# Mutational analysis of an antibody Fv against an HPt domain

The target is an HPt domain-containing protein from Rhodobacterales. Its binding site is a helical surface where hydrophobic side chains lie among charged ones.

Target sequence: MEVPMLDRRQIERLRSDLGHAELKKIANLFAAEARETLATLSTERDPDHRDMHLHGLCGSARTLGLSSLAAACQRGESAAELGRRVEQSLAAFAALTRVR

Starting Fv: VH: EVQLQQSGAELVKPGASVKLSCTASGFTVNLKFLHWVKQRPEQGLEWIGRIDINKGKTRYDPKFQGKATITADTSSNSAYLQVSSLTSEDTAVYYCARSFGNFFILFYWGQGTSVTVSS VL: DIQMTQTTSSLSASLGDRVTISCRASQDISKKVNWYQQKPDGTVKLLIYYAKLLKSGVPSRFSGSGSGTDYSLTISNLEQEDVATYFCQQGAGYTVTFGGGTKLEIK

The two are predicted to dock like this:
Amino acid sequence: MEVPMLDRRQIERLRSDLGHAELKKIANLFAAEARETLATLSTERDPDHRDMHLHGLCGSARTLGLSSLAAACQRGESAAELGRRVEQSLAAFAALTRVR
Amino acid sequence: EVQLQQSGAELVKPGASVKLSCTASGFTVNLKFLHWVKQRPEQGLEWIGRIDINKGKTRYDPKFQGKATITADTSSNSAYLQVSSLTSEDTAVYYCARSFGNFFILFYWGQGTSVTVSS
Amino acid sequence: DIQMTQTTSSLSASLGDRVTISCRASQDISKKVNWYQQKPDGTVKLLIYYAKLLKSGVPSRFSGSGSGTDYSLTISNLEQEDVATYFCQQGAGYTVTFGGGTKLEIK
Repeated sequence: MEVPMLDRRQIERLRSDLGHAELKKIANLFAAEARETLATLSTERDPDHRDMHLHGLCGSARTLGLSSLAAACQRGESAAELGRRVEQSLAAFAALTRVR
Repeated sequence: EVQLQQSGAELVKPGASVKLSCTASGFTVNLKFLHWVKQRPEQGLEWIGRIDINKGKTRYDPKFQGKATITADTSSNSAYLQVSSLTSEDTAVYYCARSFGNFFILFYWGQGTSVTVSS
Repeated sequence: DIQMTQTTSSLSASLGDRVTISCRASQDISKKVNWYQQKPDGTVKLLIYYAKLLKSGVPSRFSGSGSGTDYSLTISNLEQEDVATYFCQQGAGYTVTFGGGTKLEIK
């Protein structure tokens, strides 16, 4: 079963509640946090600590409407795979939320 | 417009409990966390704890563990703070606030509820 | 537990001044610090998040800086409406903690 890259309804609700400027800033913060989390996962050996970091990334991704990324986190995909999904998801998010 | 509306002022006796409410309106998205913050007269802000609105899971500052209880009711878009075994140290203004995701940036604040504990 | 320290509890300045309010974390918090303004009537508002990001609608005379354990809020060209108490807050740990606050007055 294929999960869409973006939950467009969630993103539109976020835009309505936060406004465009704040949503853009939060997306950039998510990008920075996601990259930090993935770097931590590359060196973390404790399974419980790894699961905690993945749950954090999954939660933030779901909140931002990055549904494919959230599903990938839930499945426990590798840091390399998650890295690609982060970049793809943020590019799609930026395109969807661009002001005309 | 998004709003956090808090319940009215409380005058309560030592030893009793009080239950404060915070109702969200105008929100079209379910933000993950709601937080409670205490401020004693002429003092700073103290974080009490938070609740994950969807999962009901709570986390408290150790100082308030066993003293405060945070609950939520999604059907009424409300969260609650119960403070038990009240003493004069519980006289304070209590704020609710909402954060986005796991960043704990308190974007939205309620107006505060004054609780006075007097004999 | 991450402690946040604002060593200056109260600050008096003149209109037009530039003031800086400091905040120190007990450990590296990777810029996960937010700044709030509490007006005398008790109203609390977010000013700056993630050390330096200005919330929309906040005047540009407010700015934030810092890294690691040391952070600051700067108000340039101080105005009467800036009379308030300013709090830093860390969001890096599992708990949230605030600094003790810095009360700003205009003389």

Nothing here is measured in the laboratory: all structures and outcomes are computed. Numbering is sequential along each chain. Binder residues are labelled heavy or light, and unlabelled residues belong to the target.

Initially, CDR-H3 covers the hydrophobic surface with heavy F100 and heavy F103, CDR-H1 meets R13 and D17, and the light chain reaches E22, K25 and L29. Each candidate is made from the working design, the best so far.

## 1. Heavy F100Y/F103V

Predicted affinity after heavy F100Y/F103V stands below that of the starting design. Heavy Y100 keeps L14 and L18 and hydrogen-bonds to D17, but loses I26, T63 and L64. Heavy V103 gives up the phenylalanine's packing against L29, F30 and E33. The new bond probably cannot repay so much lost burial.

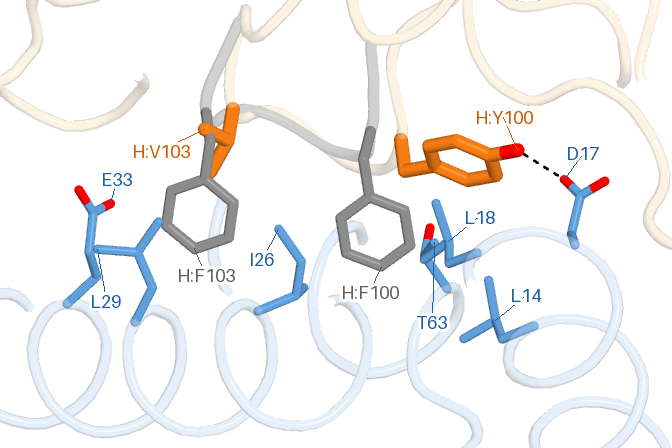
Heavy F100Y/F103V, with old side chains gray, new ones orange and target residues, including L14, D17 and L29, blue. In every panel, a dashed line is a polar contact in that particular model; a bond that most other predictions lack is treated as absent in the text.

## 2. Heavy F100H/F103Y

The binder is altered by heavy F100H/F103Y, and its predicted grip loosens sharply. No reliable pose emerges. Both replacements are more polar than phenylalanine, which may suit the surface around I26 and L29 poorly.

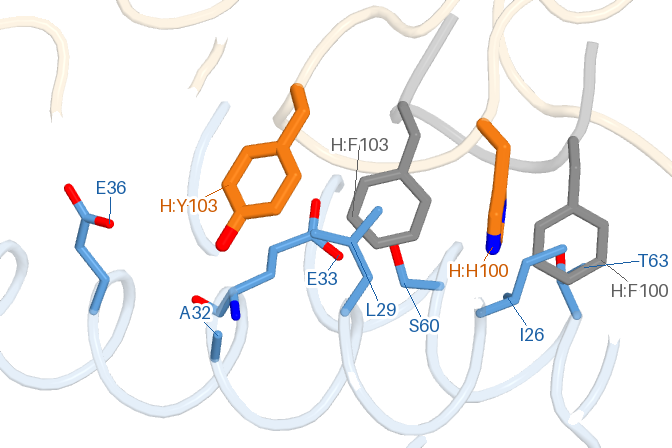
Heavy F100H/F103Y with target I26, L29, E33 and T63.

## 3. Heavy V29I/F103H

What heavy V29I/F103H produces is weaker predicted binding. In CDR-H1, heavy I29 loses R13 and the backbone hydrogen bond to D17. Heavy H103 retains L29 and E33 but not F30. New bonds to H55 form elsewhere, apparently without offsetting these losses.

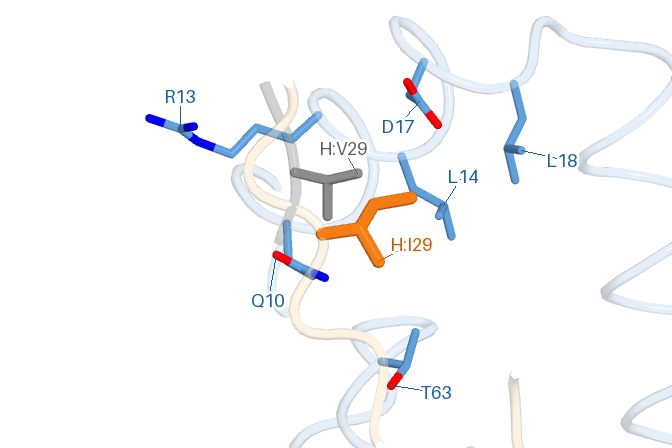
Heavy V29I with target R13, L14 and D17.

## 4. Heavy N102D/light A92Q

The heavy N102D/light A92Q variant is expected to bind about as well as the working design, and is not kept. Heavy D102 loses the asparagine's hydrogen bond to the G56 backbone and only grazes G59 and T63. In CDR-L3, light Q92 makes no lasting contact, like the alanine before it.

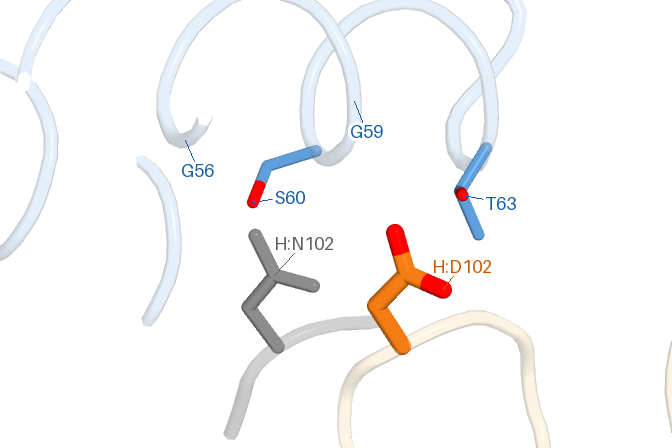
Heavy N102D with target G56, G59, S60 and T63.

## 5. Heavy I105F/light Y49W

Against the working design, heavy I105F/light Y49W is predicted to give a poorer binder. Framework residue light Y49 packs against E22 and hydrogen-bonds to it. Tryptophan keeps K25 and L29 and adds I26 but loses E22, plausibly for want of the hydroxyl. Heavy position 105 remains marginal, while heavy F107 loses I26.

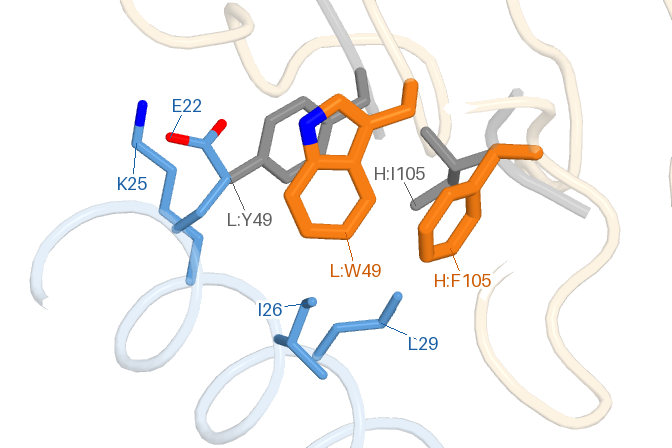
Light Y49W and heavy I105F with target E22, K25, I26 and L29.

## 6. Heavy F103R/light L53R/light Y94R

For heavy F103R/light L53R/light Y94R, the computed result is weaker binding. The pose changes: heavy R103 forms a salt bridge with E33 and bonds to G56 and S60, light R53 leaves L29 for D51 and H55, and light R94 loses M52. Charge pairing seems a poor substitute for the original packing.

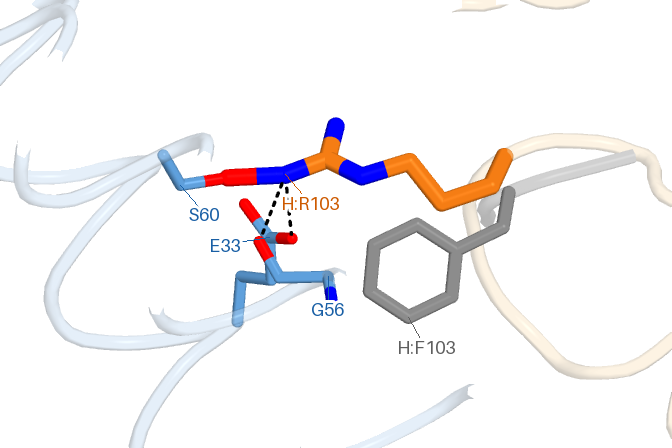
Heavy F103R with target E33, G56 and S60, the old binder laid onto the new pose.

## 7. Light Y49L/L54A

Modelled affinity after light Y49L/L54A falls far below that of the working design. The Fv cannot be placed with confidence. Leucine cannot reproduce the tyrosine's hydrogen bond to E22. Light L54 bonds to K25 through its backbone, so any effect of alanine is probably indirect.

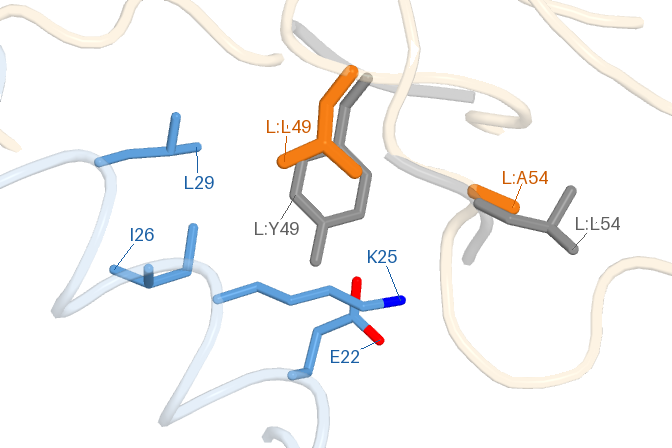
Light Y49L/L54A with target E22, K25, I26 and L29.

## 8. Heavy G101S/light Y49H

Heavy G101S/light Y49H greatly loosens the predicted hold on the target. The pose is unresolved. Histidine may be too short to reach E22 as tyrosine does, while serine adds a side chain where heavy G101 only brushes T63.

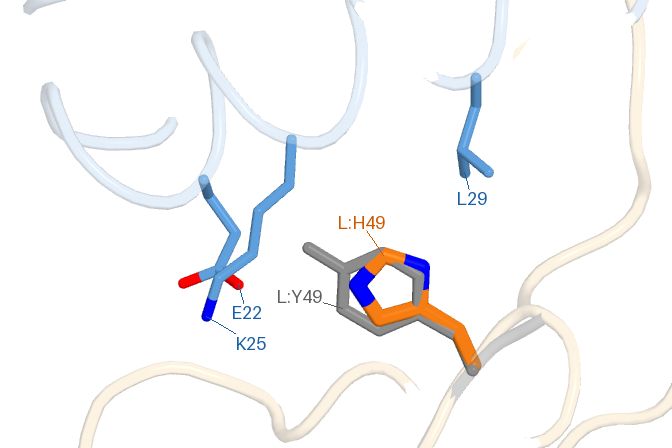
Light Y49H, laid onto the earlier pose, with target E22, K25 and L29.

## 9. Heavy F103I/F107H

Heavy F103I/F107H produces much weaker modelled binding. Without a dependable pose, contacts cannot explain the drop. Heavy F107 normally lies against E22 and I26, so changing both rings may remove too much CDR-H3 packing at once.

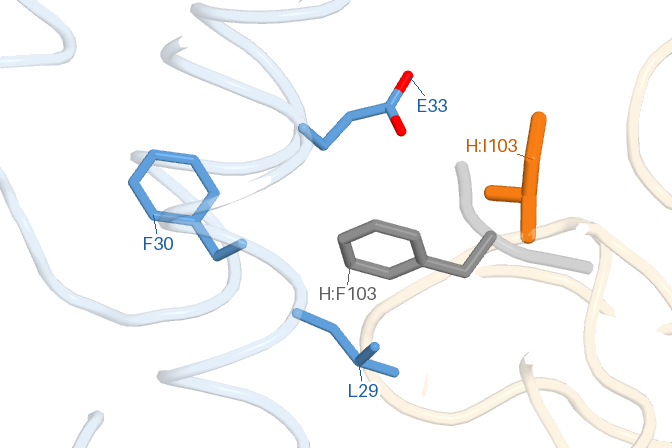
Heavy F103I, laid onto the earlier pose, with target L29, F30 and E33.

## 10. Heavy T28P/F103L

The heavy T28P/F103L variant is expected to bind less tightly than the working design. Proline has neither a hydroxyl nor a backbone NH, consistent with the loss of heavy T28's hydrogen bonds to R13 and D17. Heavy L103 keeps L29 and E33 but misses F30.

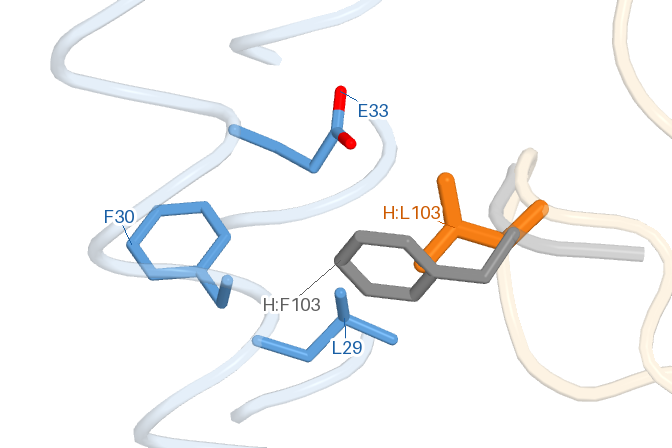
Heavy F103L with target L29, F30 and E33.

## 11. Light S30E/Y49R

Light S30E/Y49R is predicted to leave a far poorer binder. No trustworthy pose results. Light S30 has no stable contact to lose, so the likelier cause is arginine replacing an aromatic ring beside the positive K25, although neither mutation is tested alone.

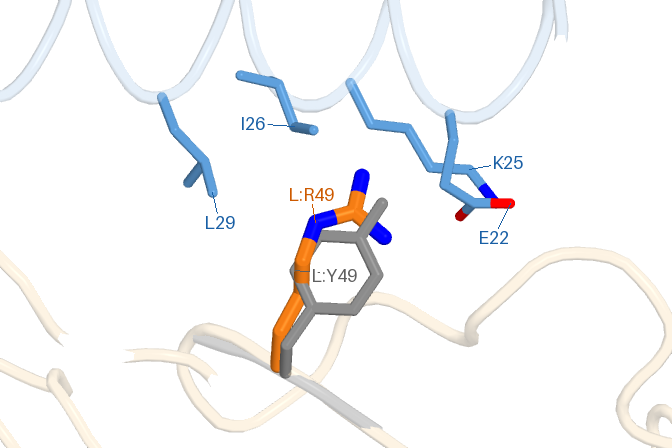
Light Y49R, laid onto the earlier pose, with target E22, K25 and L29.

## 12. Heavy K55D/G101L

Computed binding for heavy K55D/G101L is tighter, and this candidate becomes the working design. In CDR-H2, heavy D55 hydrogen-bonds to H55, whereas the lysine has no steady partner. Heavy L101 packs against S60, perhaps filling space that glycine leaves empty. Either could drive the gain. Meanwhile, light K32 switches its salt bridge from E33 to E36, and heavy F100 loses L14.

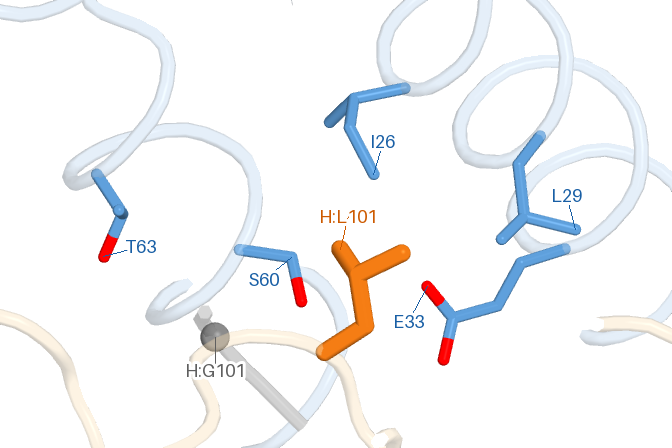
Heavy G101L with target I26, L29, S60 and T63.

## 13. Light Y49D/S56R

Predicted affinity after light Y49D/S56R stands far below that of the new working design. The pose is uncertain. Both original residues hydrogen-bond to E22, and aspartate may repel that glutamate while forfeiting the ring's packing.

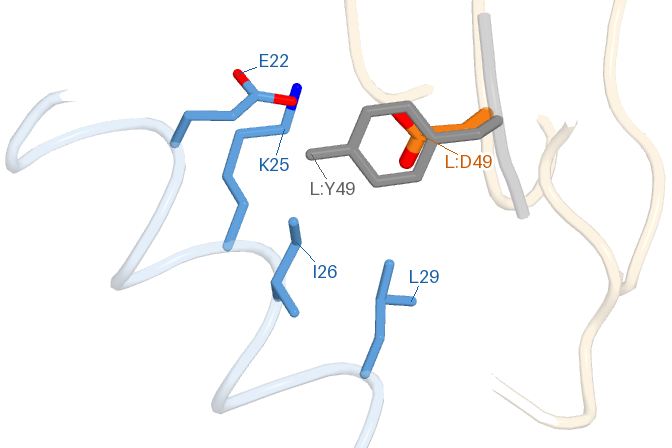
Light Y49D with target E22, K25, I26 and L29.

## 14. Heavy K32G/N54L/F103I

Heavy K32G/N54L/F103I tightens the predicted grip, and all three mutations are carried forward. Unlike the asparagine, heavy L54 packs against R62, whose aliphatic stem can suit leucine. Heavy G32 loses G59 but may allow a closer approach: heavy D52 now meets H55, and heavy K57 pairs with D51. Heavy F103, by now packing only against L29, gives way to an isoleucine against E33. The individual contributions cannot be separated.

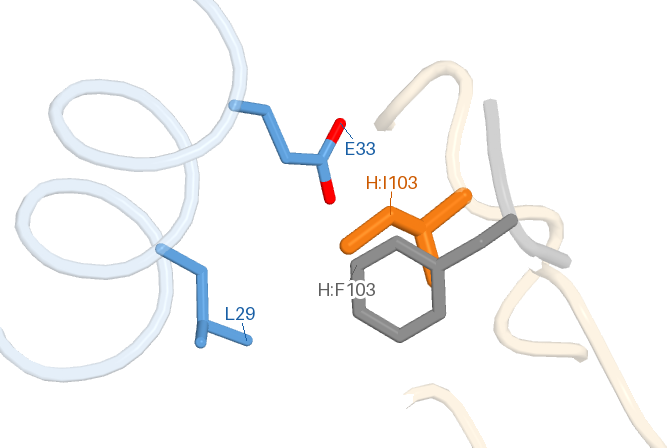
Heavy F103I with target L29 and E33.

## 15. Heavy N102D/light A92R

What heavy N102D/light A92R produces is tighter predicted binding, and both mutations are kept. Light R92 forms a salt bridge with E36, which alanine cannot do. Heavy D102 preserves the asparagine's G56 packing and backbone bond to S60. Elsewhere, hydrogen bonds to T63, H55 and M52 appear, and heavy I103 loses E33. Comparison with candidate 4 points toward the arginine, but the differing backgrounds leave this unproven.

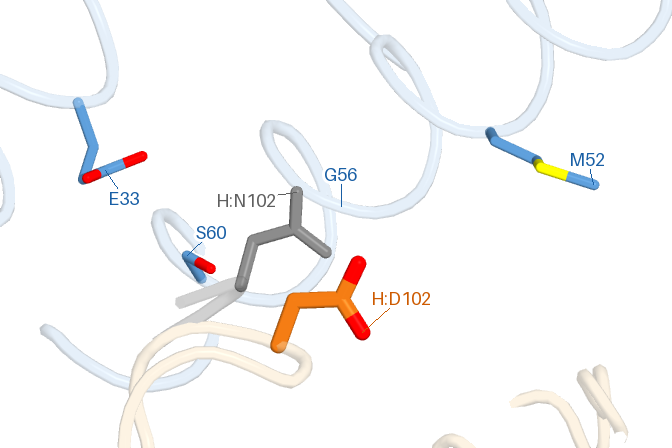
Heavy N102D with target E33, M52, G56 and S60.

## The final design and what the predictions favor

Candidate 15 is the best overall and is predicted to bind far better than the start. It carries heavy K32G/N54L/K55D/G101L/N102D/F103I and light A92R.

Final Fv: VH: EVQLQQSGAELVKPGASVKLSCTASGFTVNLGFLHWVKQRPEQGLEWIGRIDILDGKTRYDPKFQGKATITADTSSNSAYLQVSSLTSEDTAVYYCARSFLDIFILFYWGQGTSVTVSS VL: DIQMTQTTSSLSASLGDRVTISCRASQDISKKVNWYQQKPDGTVKLLIYYAKLLKSGVPSRFSGSGSGTDYSLTISNLEQEDVATYFCQQGRGYTVTFGGGTKLEIK

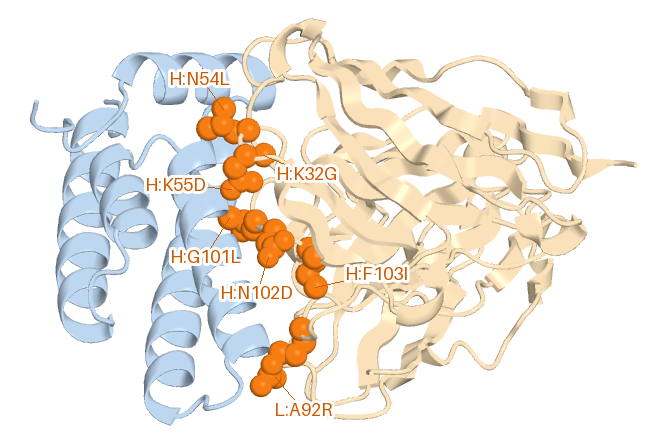
The final complex, with the target pale blue, the binder pale orange and side chains that differ from the start as orange spheres.

The predictions favor a hydrophobic CDR-H3 centre, with heavy F100, heavy L101 and heavy F107 together covering L14, L18, I26, L29 and F30. Hydrogen bonds flank it, from heavy T28 to D17 and from light Y49 to E22. The improved designs combine a small residue at heavy 32 with a hydrogen-bonding aspartate at heavy 55 for H55, a nonpolar side chain at heavy 54 for R62, and a positive charge at light 92 for E36.

They disfavor more polar rings at heavy 100, proline at heavy 28, and trading several packing residues for arginines. Every candidate replacing light Y49 also fares worse, so tyrosine is best retained there. Each of these cautions rests on combined mutations, and context matters: heavy F103I appears in both a much weaker and a stronger predicted binder.